User: The target is the bacterial nucleoid-associated protein GX138_07525: MRGGRNKGFPRSGGNNMQQLLKQAQKMQEQMQTDMVRLEEEMKVKTVEASVGGGAVTVVFNGQRELVDLQIQPEVIDPEDTEMLQDLLTAAINEGLRQAKEMYDQEMEKVSGSLKMPGGIF

The starting antibody Fv, numbered sequentially along each chain, is: VH: QVQLVQSGAEVKKPGASVKVSCKASGYTFTDYNIGWFRQAPGQGLEWIGDINPSKGRTNYNEIFKGKATMTADTSTNTAYMELSSLRSEDTAVYYCSRTELPYVSDYWGQGTLVTVSS VL: DIQMTQRPDSLSASVGDRVTMSCKSSQSPSQSLSLAKRATWYQQKPGQPPKLLIYWNSKRASGVPDRFSGSGSGTDFTFTISSLQPEDIATYYCQNSTLNTATFGQGTKVEIK

Computed backbone of the complex, before any changes:
């Protein structure tokens, strides 16, 4: 005989399951809304990195897109491309680091310790 | 025709502050950085930092962080450097310069002697 | 943190002599950007501010006579006056930098015999 009726499995358990499912759905909807807002904000929020005393300046948005690049004419020399390459590489890498840092800080506001589901930005 | 003219000599007591000015002319002030340097009597040159006048962006030698504060006023084409909590070891000639390339100073001010004595 | 070692501390030579001095940077050539492999040289006469002579090892600043020259190999740098003139009495400083700092050698004082 299947005596597996749980005393903690009353009809009100069905109502509790529906409330948990509704709460989970509402939480998922709020998270998706917050994520959409975050992604839109990251398109317009920017960081600036500069190297060589301003010889190269880059601006990235929170989506890690390069939105501005300024190069001082004094470092544009066809006979000395290594200097420009080093300056550009350094500026771009620092700009990307700052953009990632900004995104991670804003993501923490949305979810506390929760991470975005596997998305590339 | 590029010229950087610094403020006159200063005598200060320990613990005081001093603000040195550097007025630029003969070029577009916002196109170049202003560098600041120290030279103690009979000693070599020491880089304090630089400022981008257009953005106000500063970069300091670590040993001068909290000691030096650089600013620029683009309406008067003048850069400033303030030294706080002066000590006798801060007695030196202070120079400003124009930076044409990364850390290449092609024009220099005449220098400002700051003397710190009790 | 750059340390620059400049040699000699002083020298004395006759008018017309070839004068050579050197700097060595403490930066690692293998980790360094191109700035670490470049020196800039300044002349400072008594009671005057520094004057730019040579930048990035070998590029002569505008109006600087061609008797002044420089070179570099890795983080070792050399500055030469091919024929010393009386007006070249000065202290000469080398400078090396990273992307966010600059450091000077202690200087080489040049005198005429």
């Amino acid at each position: 005989m299947r005596g597996g009726r749980n005393k903690g499995f009353p009809r009100s358990g069905g109502n509790n399951m529906q409330q948990l499912l509704k709460q989970a759905q509402k939480m998922q909807e709020q998270m998706q809304t917050d994520m959409v807002r975050l992604e839109e904000e990251m398109k317009v929020k920017t960081v600036e990195a500069s190297v060589g005393g301003g010889a190269v300046t880059v601006v990235f948005n929170g989506q890690r897109e390069l939105v501005d690049l300024q190069i001082q004419p004094e470092v544009i020399d066809p006979e000395d491309t290594e200097m420009l390459q080093d300056l550009l590489t350094a500026a771009i890498n620092e700009g990307l680091r700052q953009a990632k840092e900004m995104y991670d800080q804003e993501m923490e506001k949305v979810s506390g310790s929760l991470k975005m589901p596997g998305g590339i930005f | 025709q590029v010229q950087l003219v610094q403020s006159g000599a200063e005598v200060k007591k320990p613990g005081a502050s001093v603000k040195v000015s550097c007025k630029a002319s003969g070029y577009t002030f916002t196109d170049y950085n202003i560098g600041w340097f120290r030279q103690a009597p009979g000693q070599g040159l020491e880089w304090i930092g630089d400022i981008n006048p257009s953005k106000g962006r500063t970069n300091y030698n670590e040993i001068f962080k909290g000691k030096a504060t650089m600013t620029a006023d683009t309406s008067t084409n003048t850069a400033y450097m303030e030294l706080s909590s002066l000590r006798s070891e801060d007695t030196a000639v202070y120079y400003c310069s124009r930076t044409e390339l990364p850390y290449v100073s092609d024009y220099w001010g005449q220098g400002t002697l700051v003397t710190v004595s009790s | 943190d750059i340390q620059m070692t400049q040699r000699p501390d002083s020298l004395s030579a006759s008018v017309g002599d070839r004068v050579t001095m050197s700097c060595k940077s403490s930066q690692s050539p293998s980790q360094s950007l191109s700035l670490a492999k470049r020196a800039t040289w300044y002349q400072q006469k008594p009671g005057q501010p520094p004057k730019l002579l040579i930048y990035w090892n070998s590029k002569r600043a505008s109006g600087v006579p061609d008797r002044f020259s420089g070179s570099g190999s890795g983080t070792d740098f050399t500055f030469t006056i091919s024929s010393l003139q009386p007006e070249d009495i000065a202290t000469y400083y080398c400078q090396n930098s990273t992307l966010n700092t600059a450091t000077f050698g202690q200087g080489t004082k040049v005198e005429i015999k």

How does it sit?

Expert: All structures and binding outcomes here are computed, not measured. Heavy Asn33, Pro102 and Tyr103 and light Leu99 gather around the target's Gly52–Gly54 loop. Light CDR-L1 and Trp56 cover a target helix bearing Met83 and Asp86. Heavy Lys55 and Arg57 form salt bridges with target Glu48, light Arg38 with target Asp80, and light Lys59 with target Asp77.

User: What does light Leu33 to Tyr do?

Expert: The modelled interaction is essentially unchanged, so the starting design remains the parent. This CDR-L1 side chain trades packing on target Asp86 for Ala90, a helical turn away, apparently an even exchange.

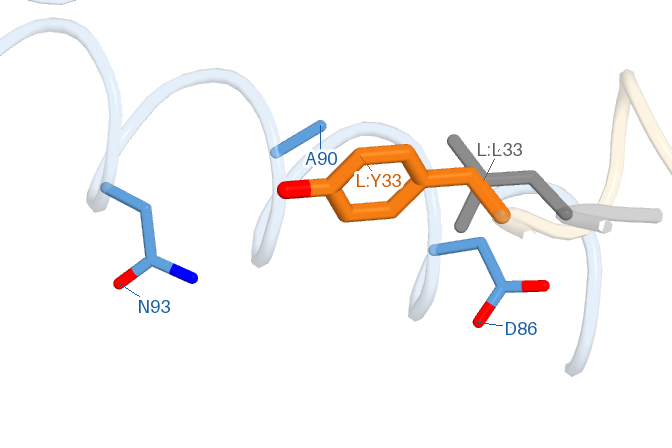
Light Leu33 (gray) to Tyr (orange), with target Asp86, Ala90 and Asn93 in blue. Here and below, any dashes link polar atoms that lie close in one sampled model; some don't hold up in repeat predictions, and the text doesn't count them.

User: And heavy Asn33 to His with heavy Arg57 to Thr?

Expert: The calculation disfavors the pair, and both are dropped. In the parent, Asn33 hydrogen-bonds to the target's Gly53 backbone, while Arg57 pairs with target Glu48 and lies against Ser50. The variant has no reliable pose, and either edit could be responsible.

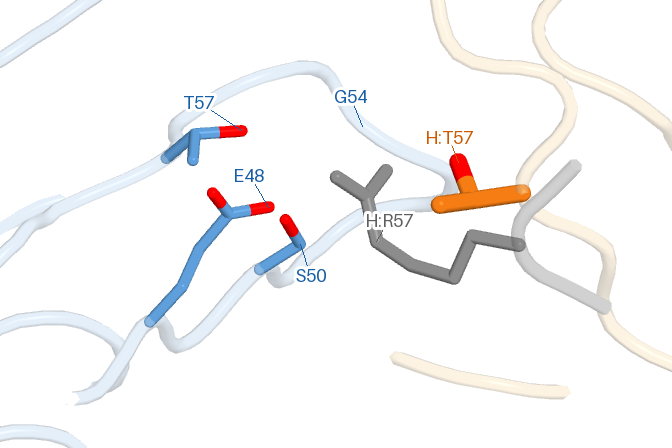
Heavy Arg57 to Thr, near target Glu48 and Ser50.

User: What about heavy Glu100 to Lys with light Leu33 to Tyr?

Expert: The modelled interaction gets stronger, making this the new parent. In CDR-H3, Glu100 puts a negative charge beside target Glu74; lysine packs there without that repulsion. Tyr33 lies on target Asp86, as leucine does. Since the tyrosine alone is neutral, the charge reversal probably supplies the gain.

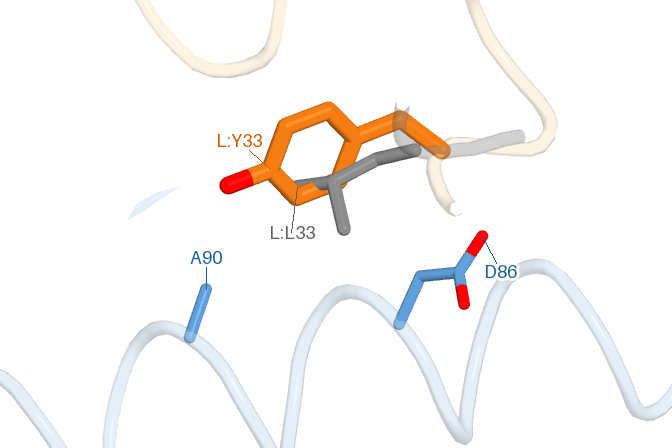
Light Leu33 to Tyr, beside target Asp86 and Ala90.

User: Light Tyr33 to Lys with light Arg38 to Met?

Expert: This gives a weaker modelled interaction, so the parent stays. Tyr33 rests on target Asp86, and Arg38 both pairs with target Asp80 and touches Met83. Methionine cannot form that salt bridge, a plausible cost, but the pose is uncertain and the edits cannot be separated.

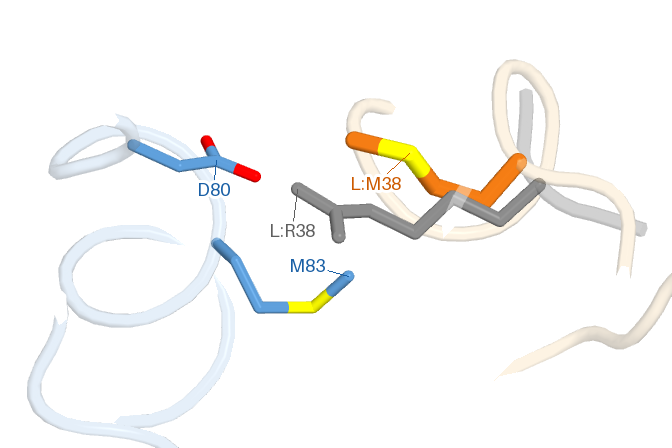
Light Arg38 to Met, near target Asp80 and Met83.

User: How about heavy Tyr103 to Phe with light Ser30 to Arg?

Expert: They are disfavored by the calculation and set aside. Tyr103 packs on target Gly52 and Gly53 and hydrogen-bonds to the Gly53 backbone, while Ser30 has no lasting contact. Losing the tyrosine hydroxyl or adding arginine's bulk might hurt; no dependable pose shows which.

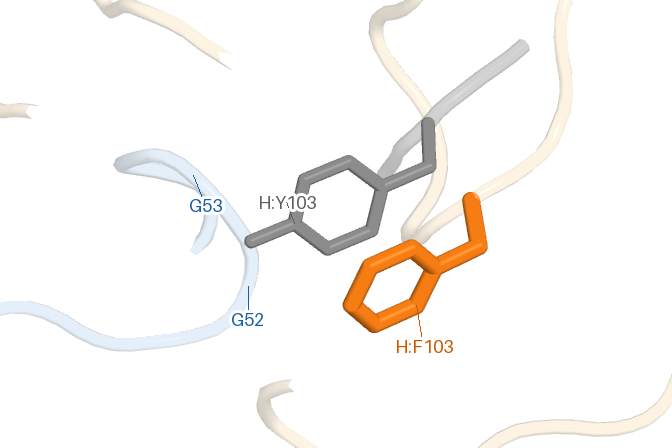
Heavy Tyr103 to Phe, by target Gly52 and Gly53.

User: Heavy Asn33 to Gly with light Lys59 to Arg?

Expert: The modelled interaction gets much weaker, and neither is kept. Glycine removes the side chain that reaches the target's Gly53 backbone, whereas arginine retains the charge that Lys59 offers target Asp77. That makes Asn33 the likelier loss, though only by inference, as the pose is unresolved.

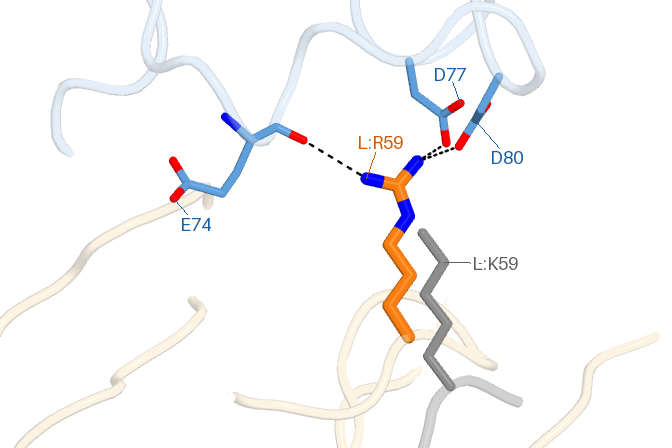
Light Lys59 to Arg, with target Glu74, Asp77 and Asp80.

User: What happens with heavy Arg57 to Ile?

Expert: The calculation favors it, and it joins the parent. This CDR-H2 position gives up its salt bridge but packs on target Glu48 and Ser50. Heavy Tyr32 gains a hydrogen bond to target Glu74, while heavy Leu101 leaves the glycine loop. A compact, branched side chain may suit this strand better than flexible arginine.

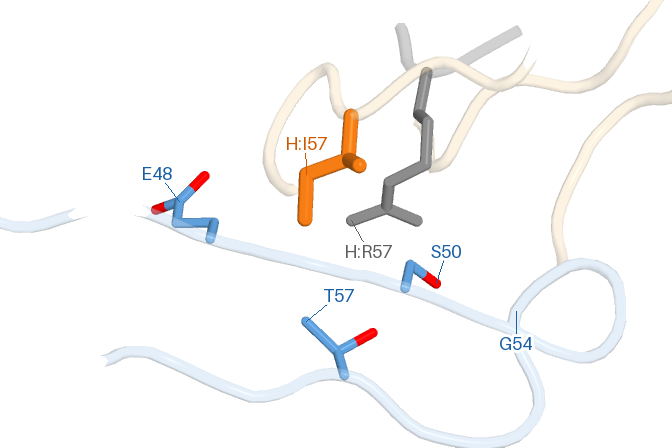
Heavy Arg57 to Ile, over target Glu48 and Ser50.

User: And heavy Asp31 to Ala?

Expert: The prediction hardly moves, so Asp31 stays. Both residues only graze target Gln72, suggesting that this CDR-H1 side chain contributes little.

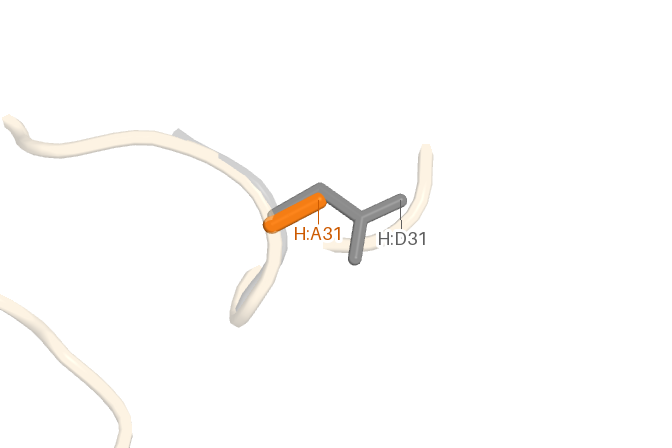
Heavy Asp31 to Ala, with no target residue close enough to draw.

User: Heavy Tyr103 to Leu with light Trp56 to Met?

Expert: The pair is strongly disfavored by the calculation and discarded. In the parent, Tyr103 covers target Gly52 and Gly53, and Trp56 in CDR-L2 covers target Met83. Replacing both broad rings plausibly costs packing, but the variant cannot be placed with confidence.

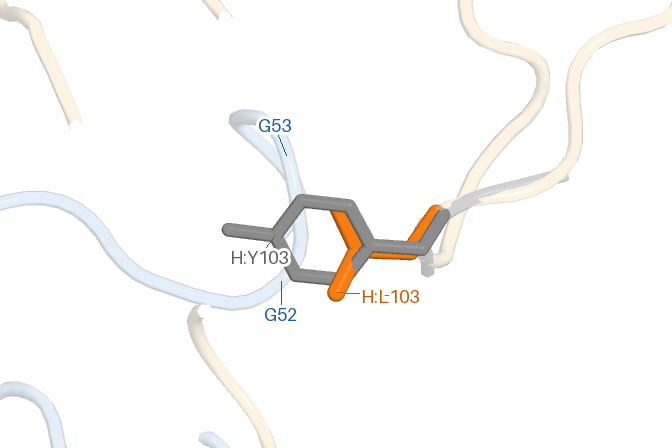
Heavy Tyr103 to Leu, next to target Gly52 and Gly53.

User: What does heavy Pro102 to Ser do?

Expert: It greatly weakens the modelled interaction, so proline stays. Pro102 nestles among target Gly52, Ala55, Val75, Met83 and Leu87, a largely nonpolar patch. Serine yields no trustworthy pose; it probably fills the space poorly and loosens CDR-H3.

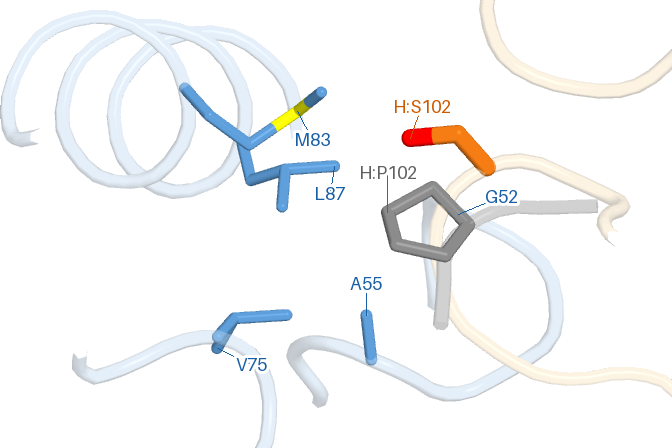
Heavy Pro102 to Ser, among target Gly52, Ala55, Val75, Met83 and Leu87.

User: Light Ser32 to Thr with light Ser34 to Gly?

Expert: The modelled interaction is far weaker, and the parent stands. Ser32 only brushes target Glu82 and Asp86, and threonine makes no stable contact. Gly34 keeps the backbone hydrogen bond to target Asp86 but loses serine's side-chain bond and its packing on Glu82. That loss may matter most, although contacts also rearrange elsewhere.

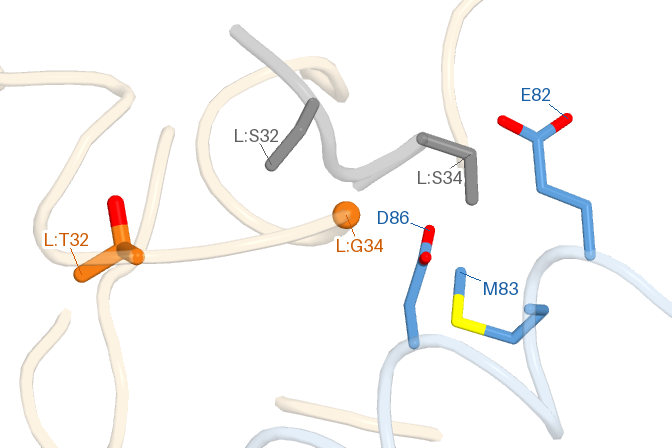
Light Ser32 to Thr and Ser34 to Gly, along target Glu82, Met83 and Asp86.

User: Light Leu35 to Met with light Arg38 to Ser?

Expert: The calculation heavily disfavors this, and neither carries forward. The pose shifts, with Met35 touching target Leu87 in place of Met83. Ser38 loses arginine's hold on target Asp80 and Met83. Both variants lacking Arg38 fare worse, hinting that it is an anchor, though each carries another edit.

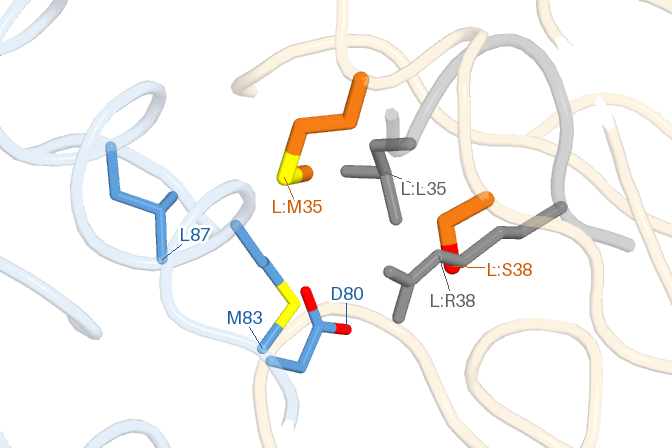
Light Leu35 to Met and Arg38 to Ser, near target Asp80, Met83 and Leu87.

User: Heavy Thr99 to Ile with light Leu35 to Ile?

Expert: Together they strengthen the modelled interaction and enter the parent. Ile99 still packs on target Gly53, and Ile35 on target Met83. Light Tyr33 adds contact with target Ala90, while heavy Asn59 loses a hydrogen bond to the target's Ser50 backbone. Snugger nonpolar packing is plausible, but neither edit can be credited alone.

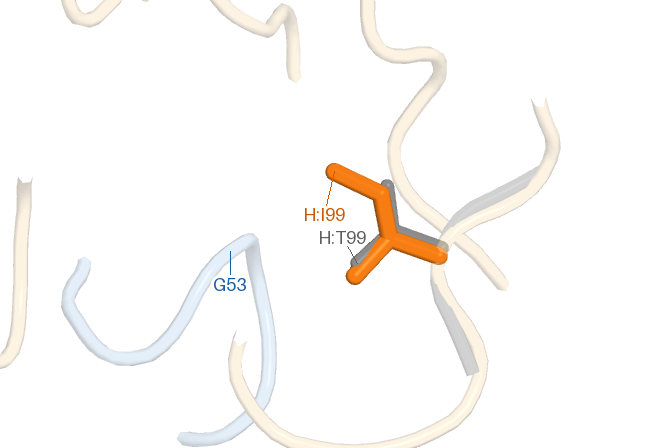
Heavy Thr99 to Ile, against target Gly53.

User: What about heavy Asp31 to Thr?

Expert: The modelled interaction stays about level, and the edit is not adopted. Asp31's backbone hydrogen bond to target Gln72 disappears with nothing replacing it, so that bond seems dispensable.

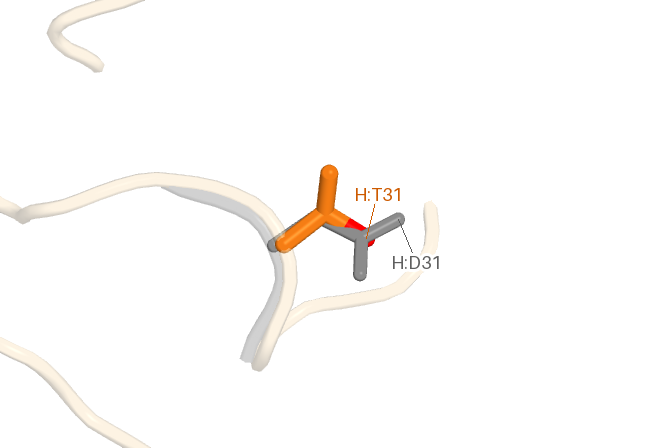
Heavy Asp31 to Thr, with no target residue within drawing range.

User: Heavy Asn59 to Thr?

Expert: The calculation shows no real preference, leaving the parent as it is. Neither residue consistently touches the target from this CDR-H2 position, which fits the neutral result.

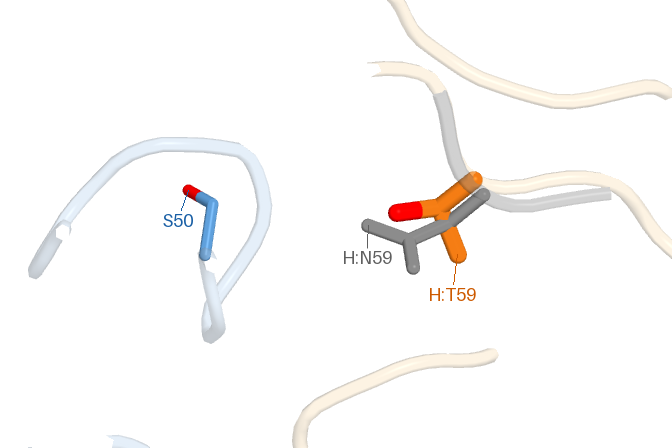
Heavy Asn59 to Thr, near target Ser50.

User: And heavy Tyr103 to Leu alone?

Expert: The modelled interaction weakens, so tyrosine stays. Leucine still packs on target Gly52 and Gly53 and even adds a backbone hydrogen bond to Gly52. However, heavy Pro102 loses target Met83, heavy Tyr32 stops packing on target Glu74, and heavy Lys55 switches from target Glu48 to Asp68. The tyrosine may help hold its neighbors in register.

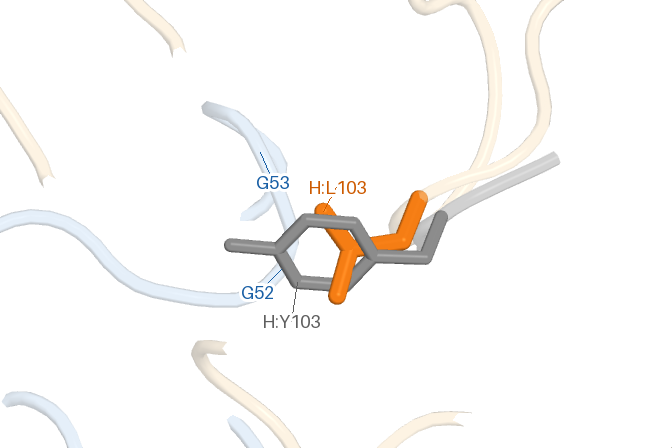
Heavy Tyr103 to Leu, alongside target Gly52 and Gly53.

User: Which design comes out best overall?

Expert: The one carrying heavy Arg57 to Ile, Thr99 to Ile and Glu100 to Lys, plus light Leu33 to Tyr and Leu35 to Ile. Its modelled interaction is much stronger than the starting design's, with moderate confidence in the interface.

Its sequence is: VH: QVQLVQSGAEVKKPGASVKVSCKASGYTFTDYNIGWFRQAPGQGLEWIGDINPSKGITNYNEIFKGKATMTADTSTNTAYMELSSLRSEDTAVYYCSRIKLPYVSDYWGQGTLVTVSS VL: DIQMTQRPDSLSASVGDRVTMSCKSSQSPSQSYSIAKRATWYQQKPGQPPKLLIYWNSKRASGVPDRFSGSGSGTDFTFTISSLQPEDIATYYCQNSTLNTATFGQGTKVEIK

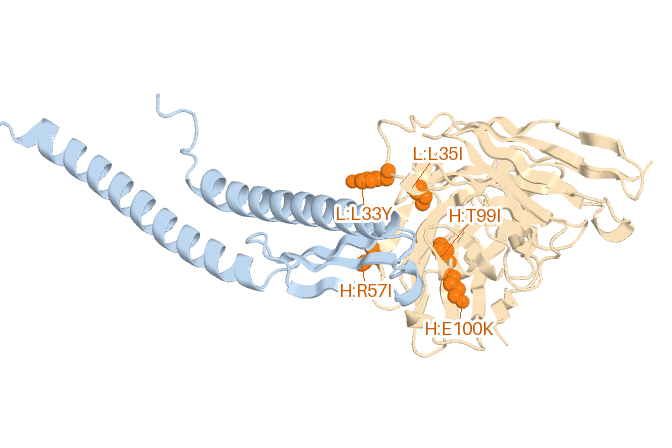
The final complex, with the target pale blue, the binder pale orange and the changed side chains as orange spheres.

User: So what does this target want from a binder?

Expert: The predictions favor close packing around the target's glycine loop: rigid, nonpolar proline at heavy 102, tyrosine at heavy 103 and, less certainly, asparagine at heavy 33. Isoleucine at heavy 57 suits the target's Glu48–Ser50 strand, and isoleucines at heavy 99 and light 35 are favored together.

Along the target's Met83 helix, paired edits suggest keeping light Ser34's hydroxyl, Arg38's long cationic side chain and Trp56's ring. Beside target Glu74, heavy 100 appears better positive than negative. Heavy 31 and 59 tolerate the substitutions tried, and light 33 accepts leucine or tyrosine.

The calculation argues against serine at heavy 102, leucine at heavy 103 and, more tentatively, stripping away the side chains that reach target Gly53, Asp80 and Asp86.